Target, 4-coumarate--CoA ligase from Mesangiospermae (possibly a single domain): FVVDRLKELIKYKAYQQVAPVELELILQSLPEIFDAAVMPYPHEEAGEIPMALVVRQPGSKITEAQIMEHVAKQVAPYKKVRKVLFIDSIPRSPAGKILRRQLSSHLSRL

Starting binder, a 113-residue nanobody: QVQLQESGGGLVQAGGSLRLSCAASGNIVSIFNMGWYRQAPGKEREFVAAILSGGIINYADSVKGRFTISRDNAKNTVYLQMNSLKPEDTAVYYCASNYGGYWGQGTQVTVSS

Backbone model:
Amino acid sequence: FVVDRLKELIKYKAYQQVAPVELELILQSLPEIFDAAVMPYPHEEAGEIPMALVVRQPGSKITEAQIMEHVAKQVAPYKKVRKVLFIDSIPRSPAGKILRRQLSSHLSRL
Amino acid sequence: QVQLQESGGGLVQAGGSLRLSCAASGNIVSIFNMGWYRQAPGKEREFVAAILSGGIINYADSVKGRFTISRDNAKNTVYLQMNSLKPEDTAVYYCASNYGGYWGQGTQVTVSS
């Protein structure tokens, strides 16, 4: 392919081209999920991959694999959630926004 | 801190209806995910219904078609309309929000055969 057409290529960046909100909405469409946040997780080759922080409904037995499959059916491969962490709550402002700077504390638990 | 107060429980015969209310002390019903849960004696608390901030509504399979969750943002209140009640629906019903992780004190629903 000639150099003059290089600017027409759509380059895929893993996590940087993924809107966390798109994945968060897909996650919350599962009845077993009460709340969800998506954040970058460090990855040796990709730099960062999408990780879901999931608050399950009480008594839910939904697994990481089931959640990842649910997302994978609805998005392009580069948008796949590739890691899930189950947590008790997601920090939010009084206006309902996820306090994304506070999500990094969950990385120290891994 | 936000408080949640459930009301509307009571004794009802099988096949009957009840409407539960969950009044919030803060302006959270339009902003946050709100859910209804229940706990029968000797059992674990289980999910019943949720209404998400974006408007998505989810139900447990055991209540689909019989229960309807709704909200009134002006009153800062969430409702659970329970129709075609069965003895298996007997439980304390709790309201919860994803803001702060707080639960209400619960309201007793008893369905007699």

The site on the target takes in helix residues Q28 and S29, the loop from L30 to I33, strand residues F34 and D35, and further loops at Q57 to P58 and S89 to G96. At the start, the binder's CDR1 meets target Q28, F34 and the loop around P94. CDR2 lies against Q28 and P31, CDR3 against F34, D35 and P94, and the framework against Q57 and P58.

All structures and binding effects here are inferred by computation, not observed in experiments. Numbering is sequential along each chain and follows no antibody scheme. Every swap is made in the binder, on the best design so far, called the incumbent.

## Variant 1: L52->Y

Binder L52, in CDR2, packs against target Q28. The L52->Y variant is expected to bind more strongly than the starting design and becomes the incumbent. Y52 keeps the Q28 contact, adds packing on target F34, and hydrogen bonds to Q57 and the backbone of I33. Tyrosine probably suits this partly polar spot because it pairs a flat ring with a hydroxyl.

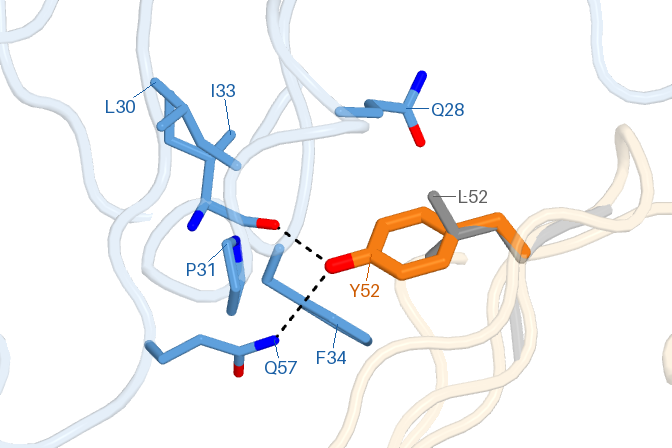
L52->Y near target Q28, I33, F34 and Q57, with the old side chain in gray, the new one in orange and target residues in blue. Here and below, any dashes link polar atoms that lie close in one sampled model; the text follows the consensus of the predictions, so the two can differ.

## Variant 2: F32->H

Binder F32, in CDR1, rests on target R92, P94 and G96. The F32->H variant is predicted to be a much weaker binder than the incumbent. No reliable pose emerges. A smaller, more polar ring may give up packing without gaining anything in this setting.

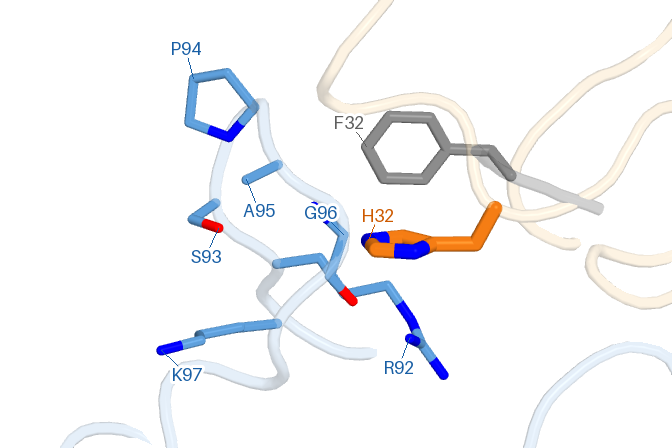
F32->H laid onto the earlier design's pose, beside target R92 to K97.

## Variant 3: I28->T, F32->H, N58->W

Binder I28 has no steady target contact, and F32 rests on target R92, P94 and G96. Binder N58, in CDR2, touches target P31 and hydrogen bonds to the backbone of Q28. Predicted effect on affinity: strongly detrimental. The model cannot place the binder with confidence. F32->H could be enough to explain this, given its result alone.

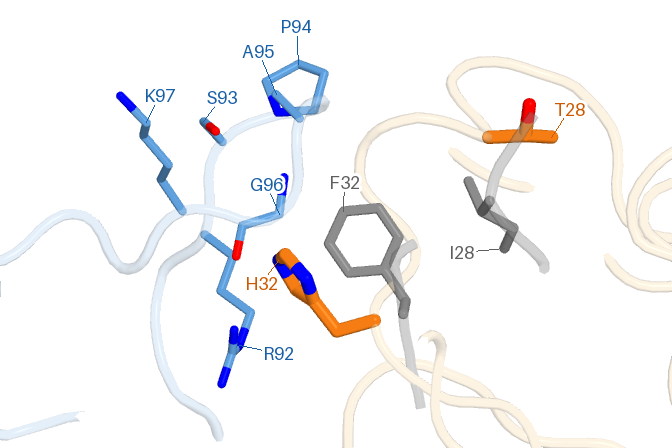
F32->H and I28->T laid onto the earlier design's pose, beside target R92 to K97.

## Variant 4: I31->G, F32->H, N58->W

Binder I31, in CDR1, packs against target A95, while F32 and N58 have the contacts just described. This variant is expected to show stronger binding than the incumbent, and all three swaps carry forward.

G31 only grazes target A95 and G96. H32 packs on R92 and G96 and hydrogen bonds to the backbone of S93, P94 and G96. W58 gives up the bond to Q28 but spreads across S29, L30 and P31. Elsewhere, binder I28 gains contact with target P94, and binder Y99 with R92.

One reading is that a small, flexible residue at 31 lets histidine reach the loop's backbone. No swap can take sole credit, and the comparison with variant 3 is clouded because this one also keeps I28.

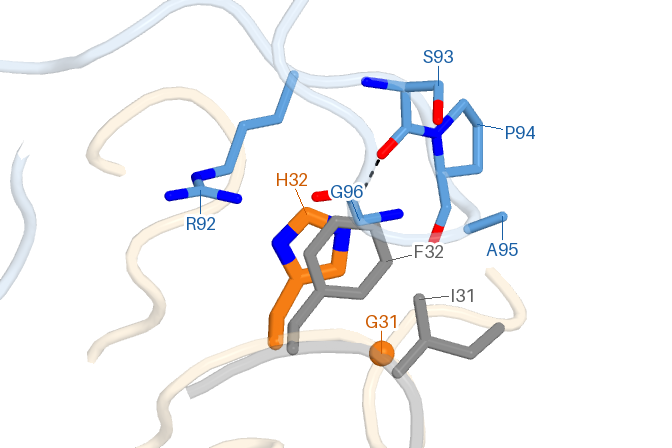
F32->H and I31->G beside target R92 to G96.

## Variant 5: G54->N

Binder G54, in CDR2, makes no lasting contact with the target. The G54->N variant is predicted to bind about as well as the incumbent, which stays. N54 also finds no partner, which likely explains the lack of change.

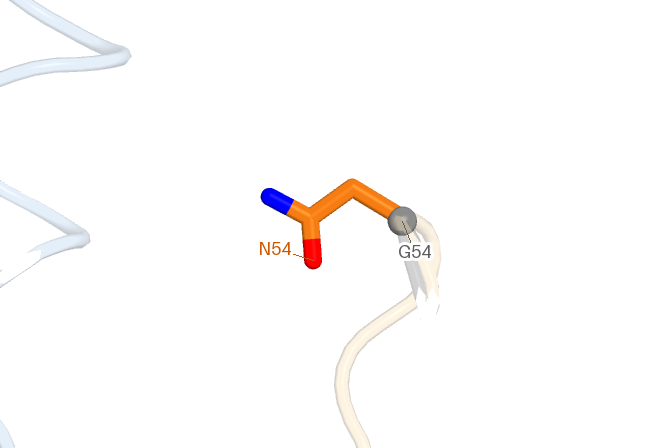
G54->N, with no target residue close enough to draw.

## Variant 6: S30->K

Binder S30, in CDR1, has no steady contact with the target. Effect on affinity, S30->K: essentially none expected, and the swap is not kept. Even the long lysine side chain stays clear of the target, so its charge probably goes unused.

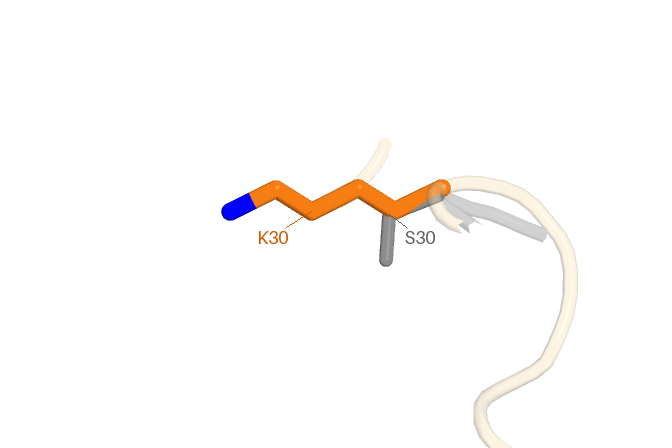
S30->K, with no target residue near enough to be shown.

## Variant 7: Y52->W

Binder Y52 packs on target F34 and hydrogen bonds to Q57 and the I33 backbone. The Y52->W variant is expected to show far weaker binding than the incumbent. W52 still meets F34, but bonds to the Q28 backbone in place of I33 and Q57. A bigger ring with a differently placed donor seems a poor substitute for tyrosine.

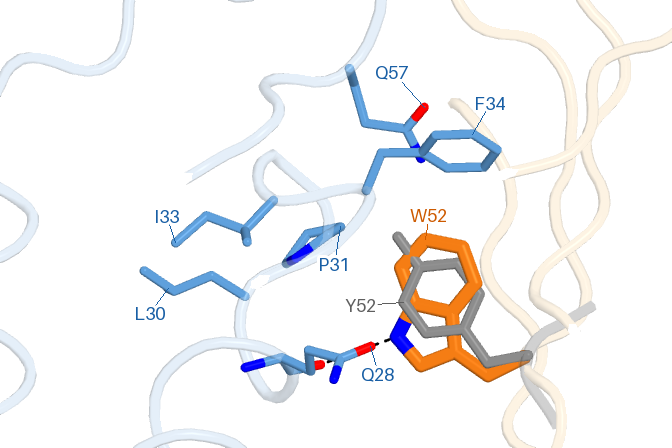
Y52->W among target Q28, I33, F34 and Q57.

## Variant 8: N33->K

Binder N33, in CDR1, hydrogen bonds to target Q28 and the backbone of F34, and also packs against F34. The N33->K variant is modelled as a much weaker binder than the incumbent. Its pose is uncertain. Asparagine's short amide can both donate and accept hydrogen bonds, whereas lysine only donates and may be too long.

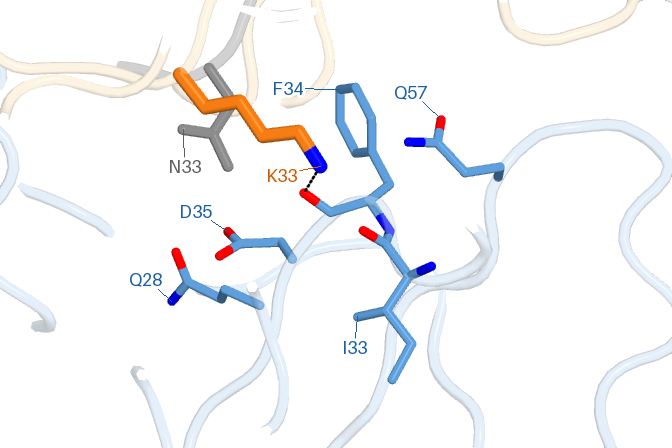
N33->K near target Q28, F34 and D35.

## Variant 9: Y52->F

This swap removes the hydroxyl from binder Y52, which bonds to target Q57 and the I33 backbone while packing on F34. Predicted effect on affinity: severely detrimental. No dependable pose remains. Since the ring is retained, the result points to the hydroxyl as a key part of the interaction.

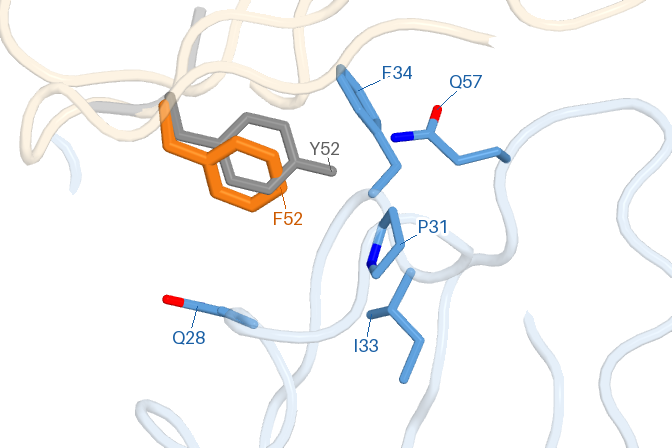
Y52->F near target I33, F34 and Q57.

## Variant 10: G31->D, G35->M, Y99->G

In CDR1, binder G31 brushes target A95 and G96, and G35 brushes F34. Binder Y99, in CDR3, packs along target R92, S93 and P94. This variant is expected to bind far more weakly than the incumbent. It has no settled pose. Losing the Y99 ring and crowding the glycine positions are both plausible causes, and they cannot be separated.

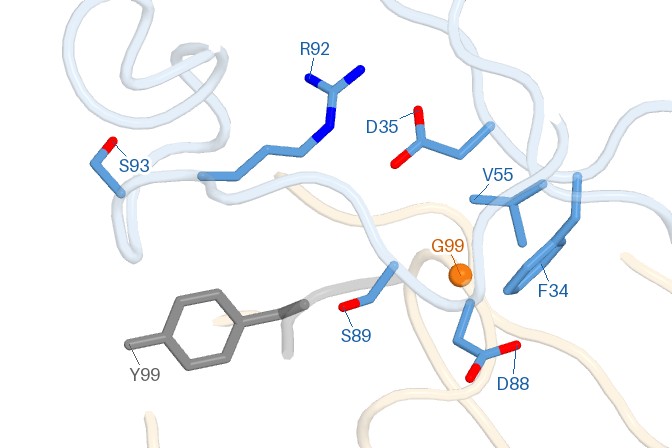
Y99->G laid onto the earlier design's pose, with target F34, D35, R92 and S93 among the residues drawn.

## Variant 11: G100->L

Binder G100, in CDR3, makes only glancing contact with target S89. The G100->L variant is predicted to be much the same as the incumbent in binding and is not kept. L100 touches S89 just as lightly, suggesting room for a side chain but little for leucine to pack against.

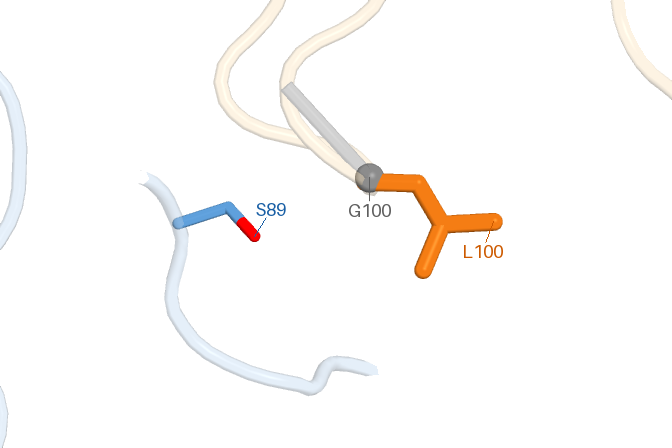
G100->L beside target S89.

## Variant 12: H32->Y

Binder H32 packs on target R92 and G96 and bonds to the backbone of S93, P94 and G96. Computed effect on affinity, H32->Y: strongly detrimental. The binder cannot be positioned reliably. Tyrosine is longer and lacks the ring nitrogens, so it probably cannot reproduce those backbone bonds.

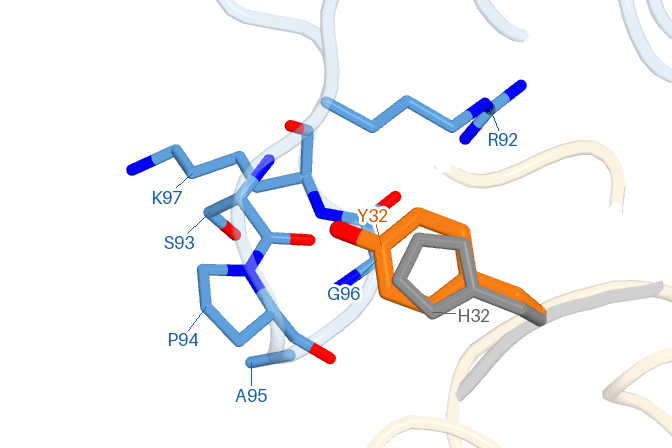
H32->Y laid onto the earlier design's pose, beside target R92 to K97.

## Variant 13: G35->S, Y99->N, G101->S

Binder G35 grazes target F34, Y99 lies along R92 to P94, and G101, in CDR3, grazes S89. This variant is expected to show much weaker binding than the incumbent. No trustworthy pose results. As in variant 10, both G35 and Y99 are replaced, so either may matter, and G101->S could also contribute.

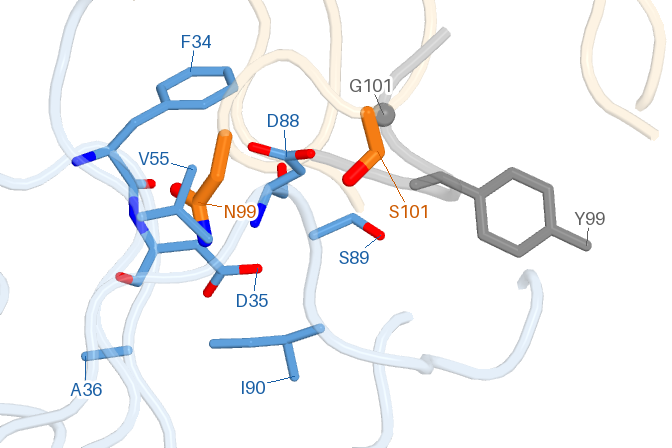
Y99->N and G101->S laid onto the earlier design's pose, near target F34, D35, S89 and I90.

## Variant 14: Y52->L

This swap restores the starting residue in place of binder Y52, which contacts target I33, F34 and Q57. The Y52->L variant is predicted to be a far weaker binder than the incumbent. L52 makes only faint contact with Q28 and F34, and the hydrogen bonds are gone. Leucine appears too short and nonpolar, in agreement with variant 1.

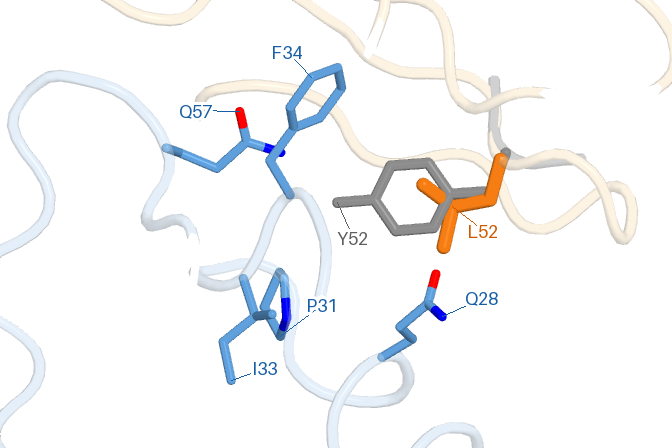
Y52->L near target Q28, I33, F34 and Q57.

## Variant 15: I28->T, N33->L, W58->Y

Binder I28 packs on target P94, N33 bonds to Q28 and the F34 backbone, and W58 covers S29 to P31. Predicted effect on affinity: heavily detrimental. The model gives no firm placement. Leucine cannot make the side-chain bonds of N33, and the other swaps reduce nonpolar surface, so any of them could be responsible.

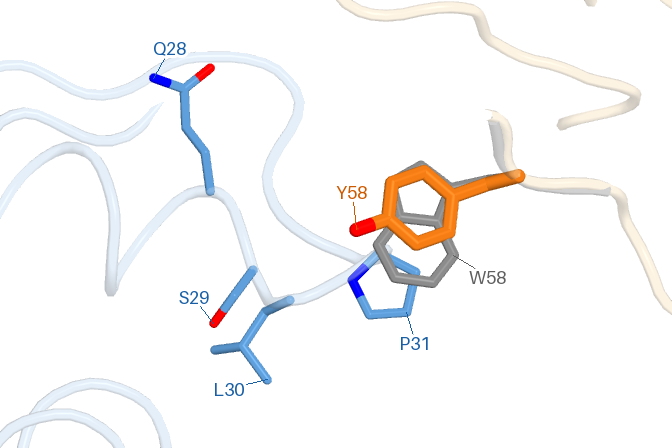
W58->Y laid onto the earlier design's pose, beside target Q28 to P31.

## Variant 16: Y52->G

This swap removes the whole side chain that binder Y52 sets against target I33, F34 and Q57. The Y52->G variant is expected to bind far more weakly than the incumbent. Its pose is unresolved, probably because packing and hydrogen bonding are lost together.

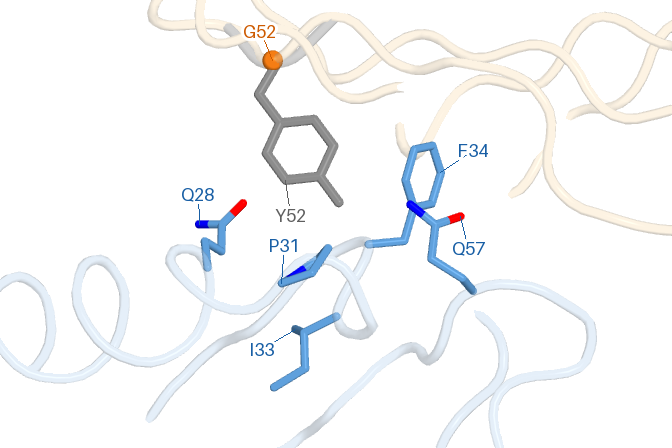
Y52->G laid onto the earlier design's pose, near target I33, F34 and Q57.

## Variant 17: G100->H

Binder G100 sits at the edge of the interface, just brushing target S89. The G100->H variant is predicted to be a stronger binder than the incumbent and replaces it. H100 also only brushes S89, so the contacts do not explain the gain. Bulk alone seems an unlikely cause, since leucine made little difference here.

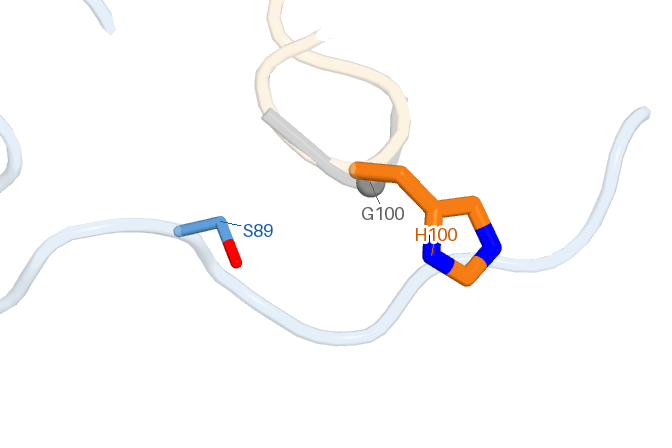
G100->H beside target S89.

## Variant 18: H32->Y

In the new incumbent, binder H32 packs on target R92, P94 and G96 and bonds to the backbone of S93 and P94. Expected effect on affinity, H32->Y: strongly detrimental. As in variant 12, no reliable pose is found, suggesting that H100 does not relieve the need for a compact, polar ring at 32.

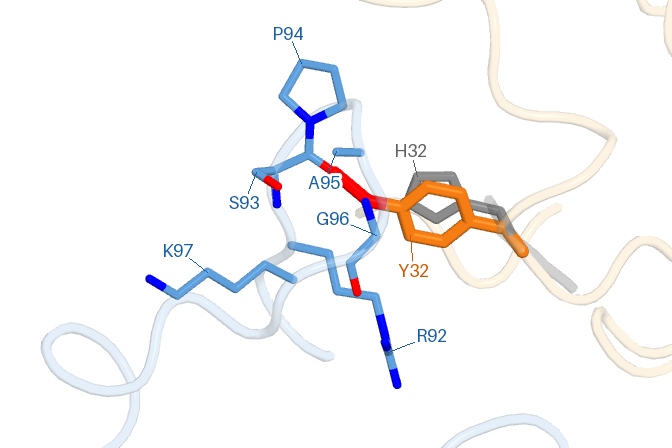
H32->Y beside target R92 to K97.

## Variant 19: Y52->A

Binder Y52 now packs on target Q28 and F34 and keeps its bonds to Q57 and the I33 backbone. The Y52->A variant is expected to show much weaker binding than the incumbent. It cannot be placed with confidence. A methyl group presumably offers neither the reach nor the polarity this spot needs.

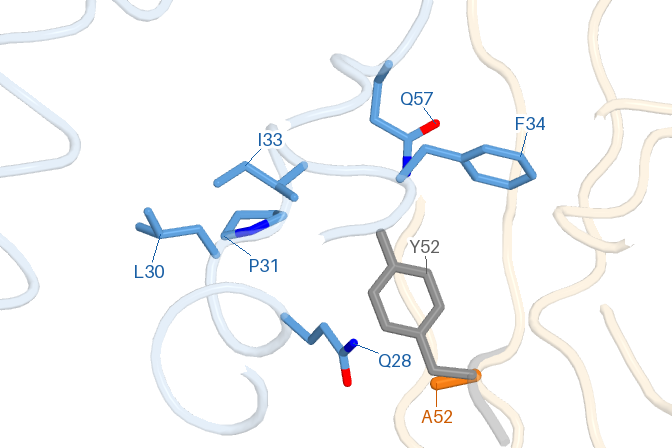
Y52->A near target Q28, I33, F34 and Q57.

## The resulting design

The best design overall is variant 17, which carries I31->G, F32->H, L52->Y, N58->W and G100->H. It is predicted to bind far more strongly than the starting nanobody, and its interface is modelled with confidence.

Final sequence: QVQLQESGGGLVQAGGSLRLSCAASGNIVSGHNMGWYRQAPGKEREFVAAIYSGGIIWYADSVKGRFTISRDNAKNTVYLQMNSLKPEDTAVYYCASNYHGYWGQGTQVTVSS

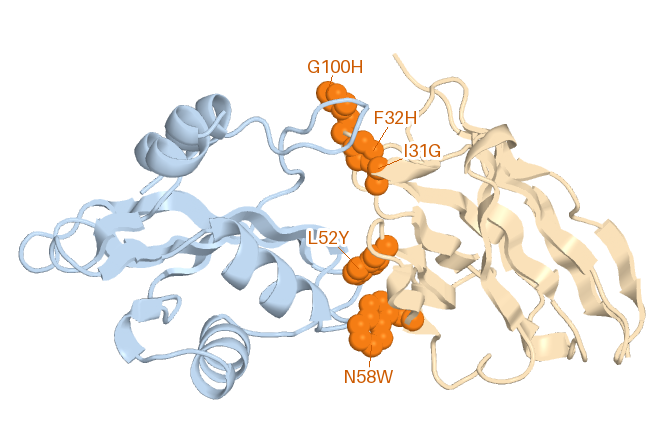
The final complex, with the target in pale blue, the binder in pale orange and side chains that differ from the start as orange spheres.

## What this target wants

Around target Q28, I33, F34 and Q57, the predictions favor side chains that both pack and hydrogen bond. The clearest case is tyrosine at binder position 52, where every alternative tried fares worse. A short amide is favored next to it at binder 33.

Against the target's R92 to G96 loop, they favor histidine at binder 32, though only as part of the set that includes G31 and W58, the broad ring covering target S29 to P31. Binder I28 and Y99 add nonpolar packing on the R92 to G96 loop, but neither is tested alone.

Binder N98 bonds to target D35, and framework Y37, F47 and W103 cover target Q57 and P58. These positions are never varied, so their preferences are unknown. Histidine is favored at binder 100 for unclear reasons, while the swaps at 30 and 54 offer no predicted gain.

The predictions argue against removing the Y52 hydroxyl, placing lysine at 33 or tyrosine at 32, introducing H32 on its own, and replacing G35 and Y99 together.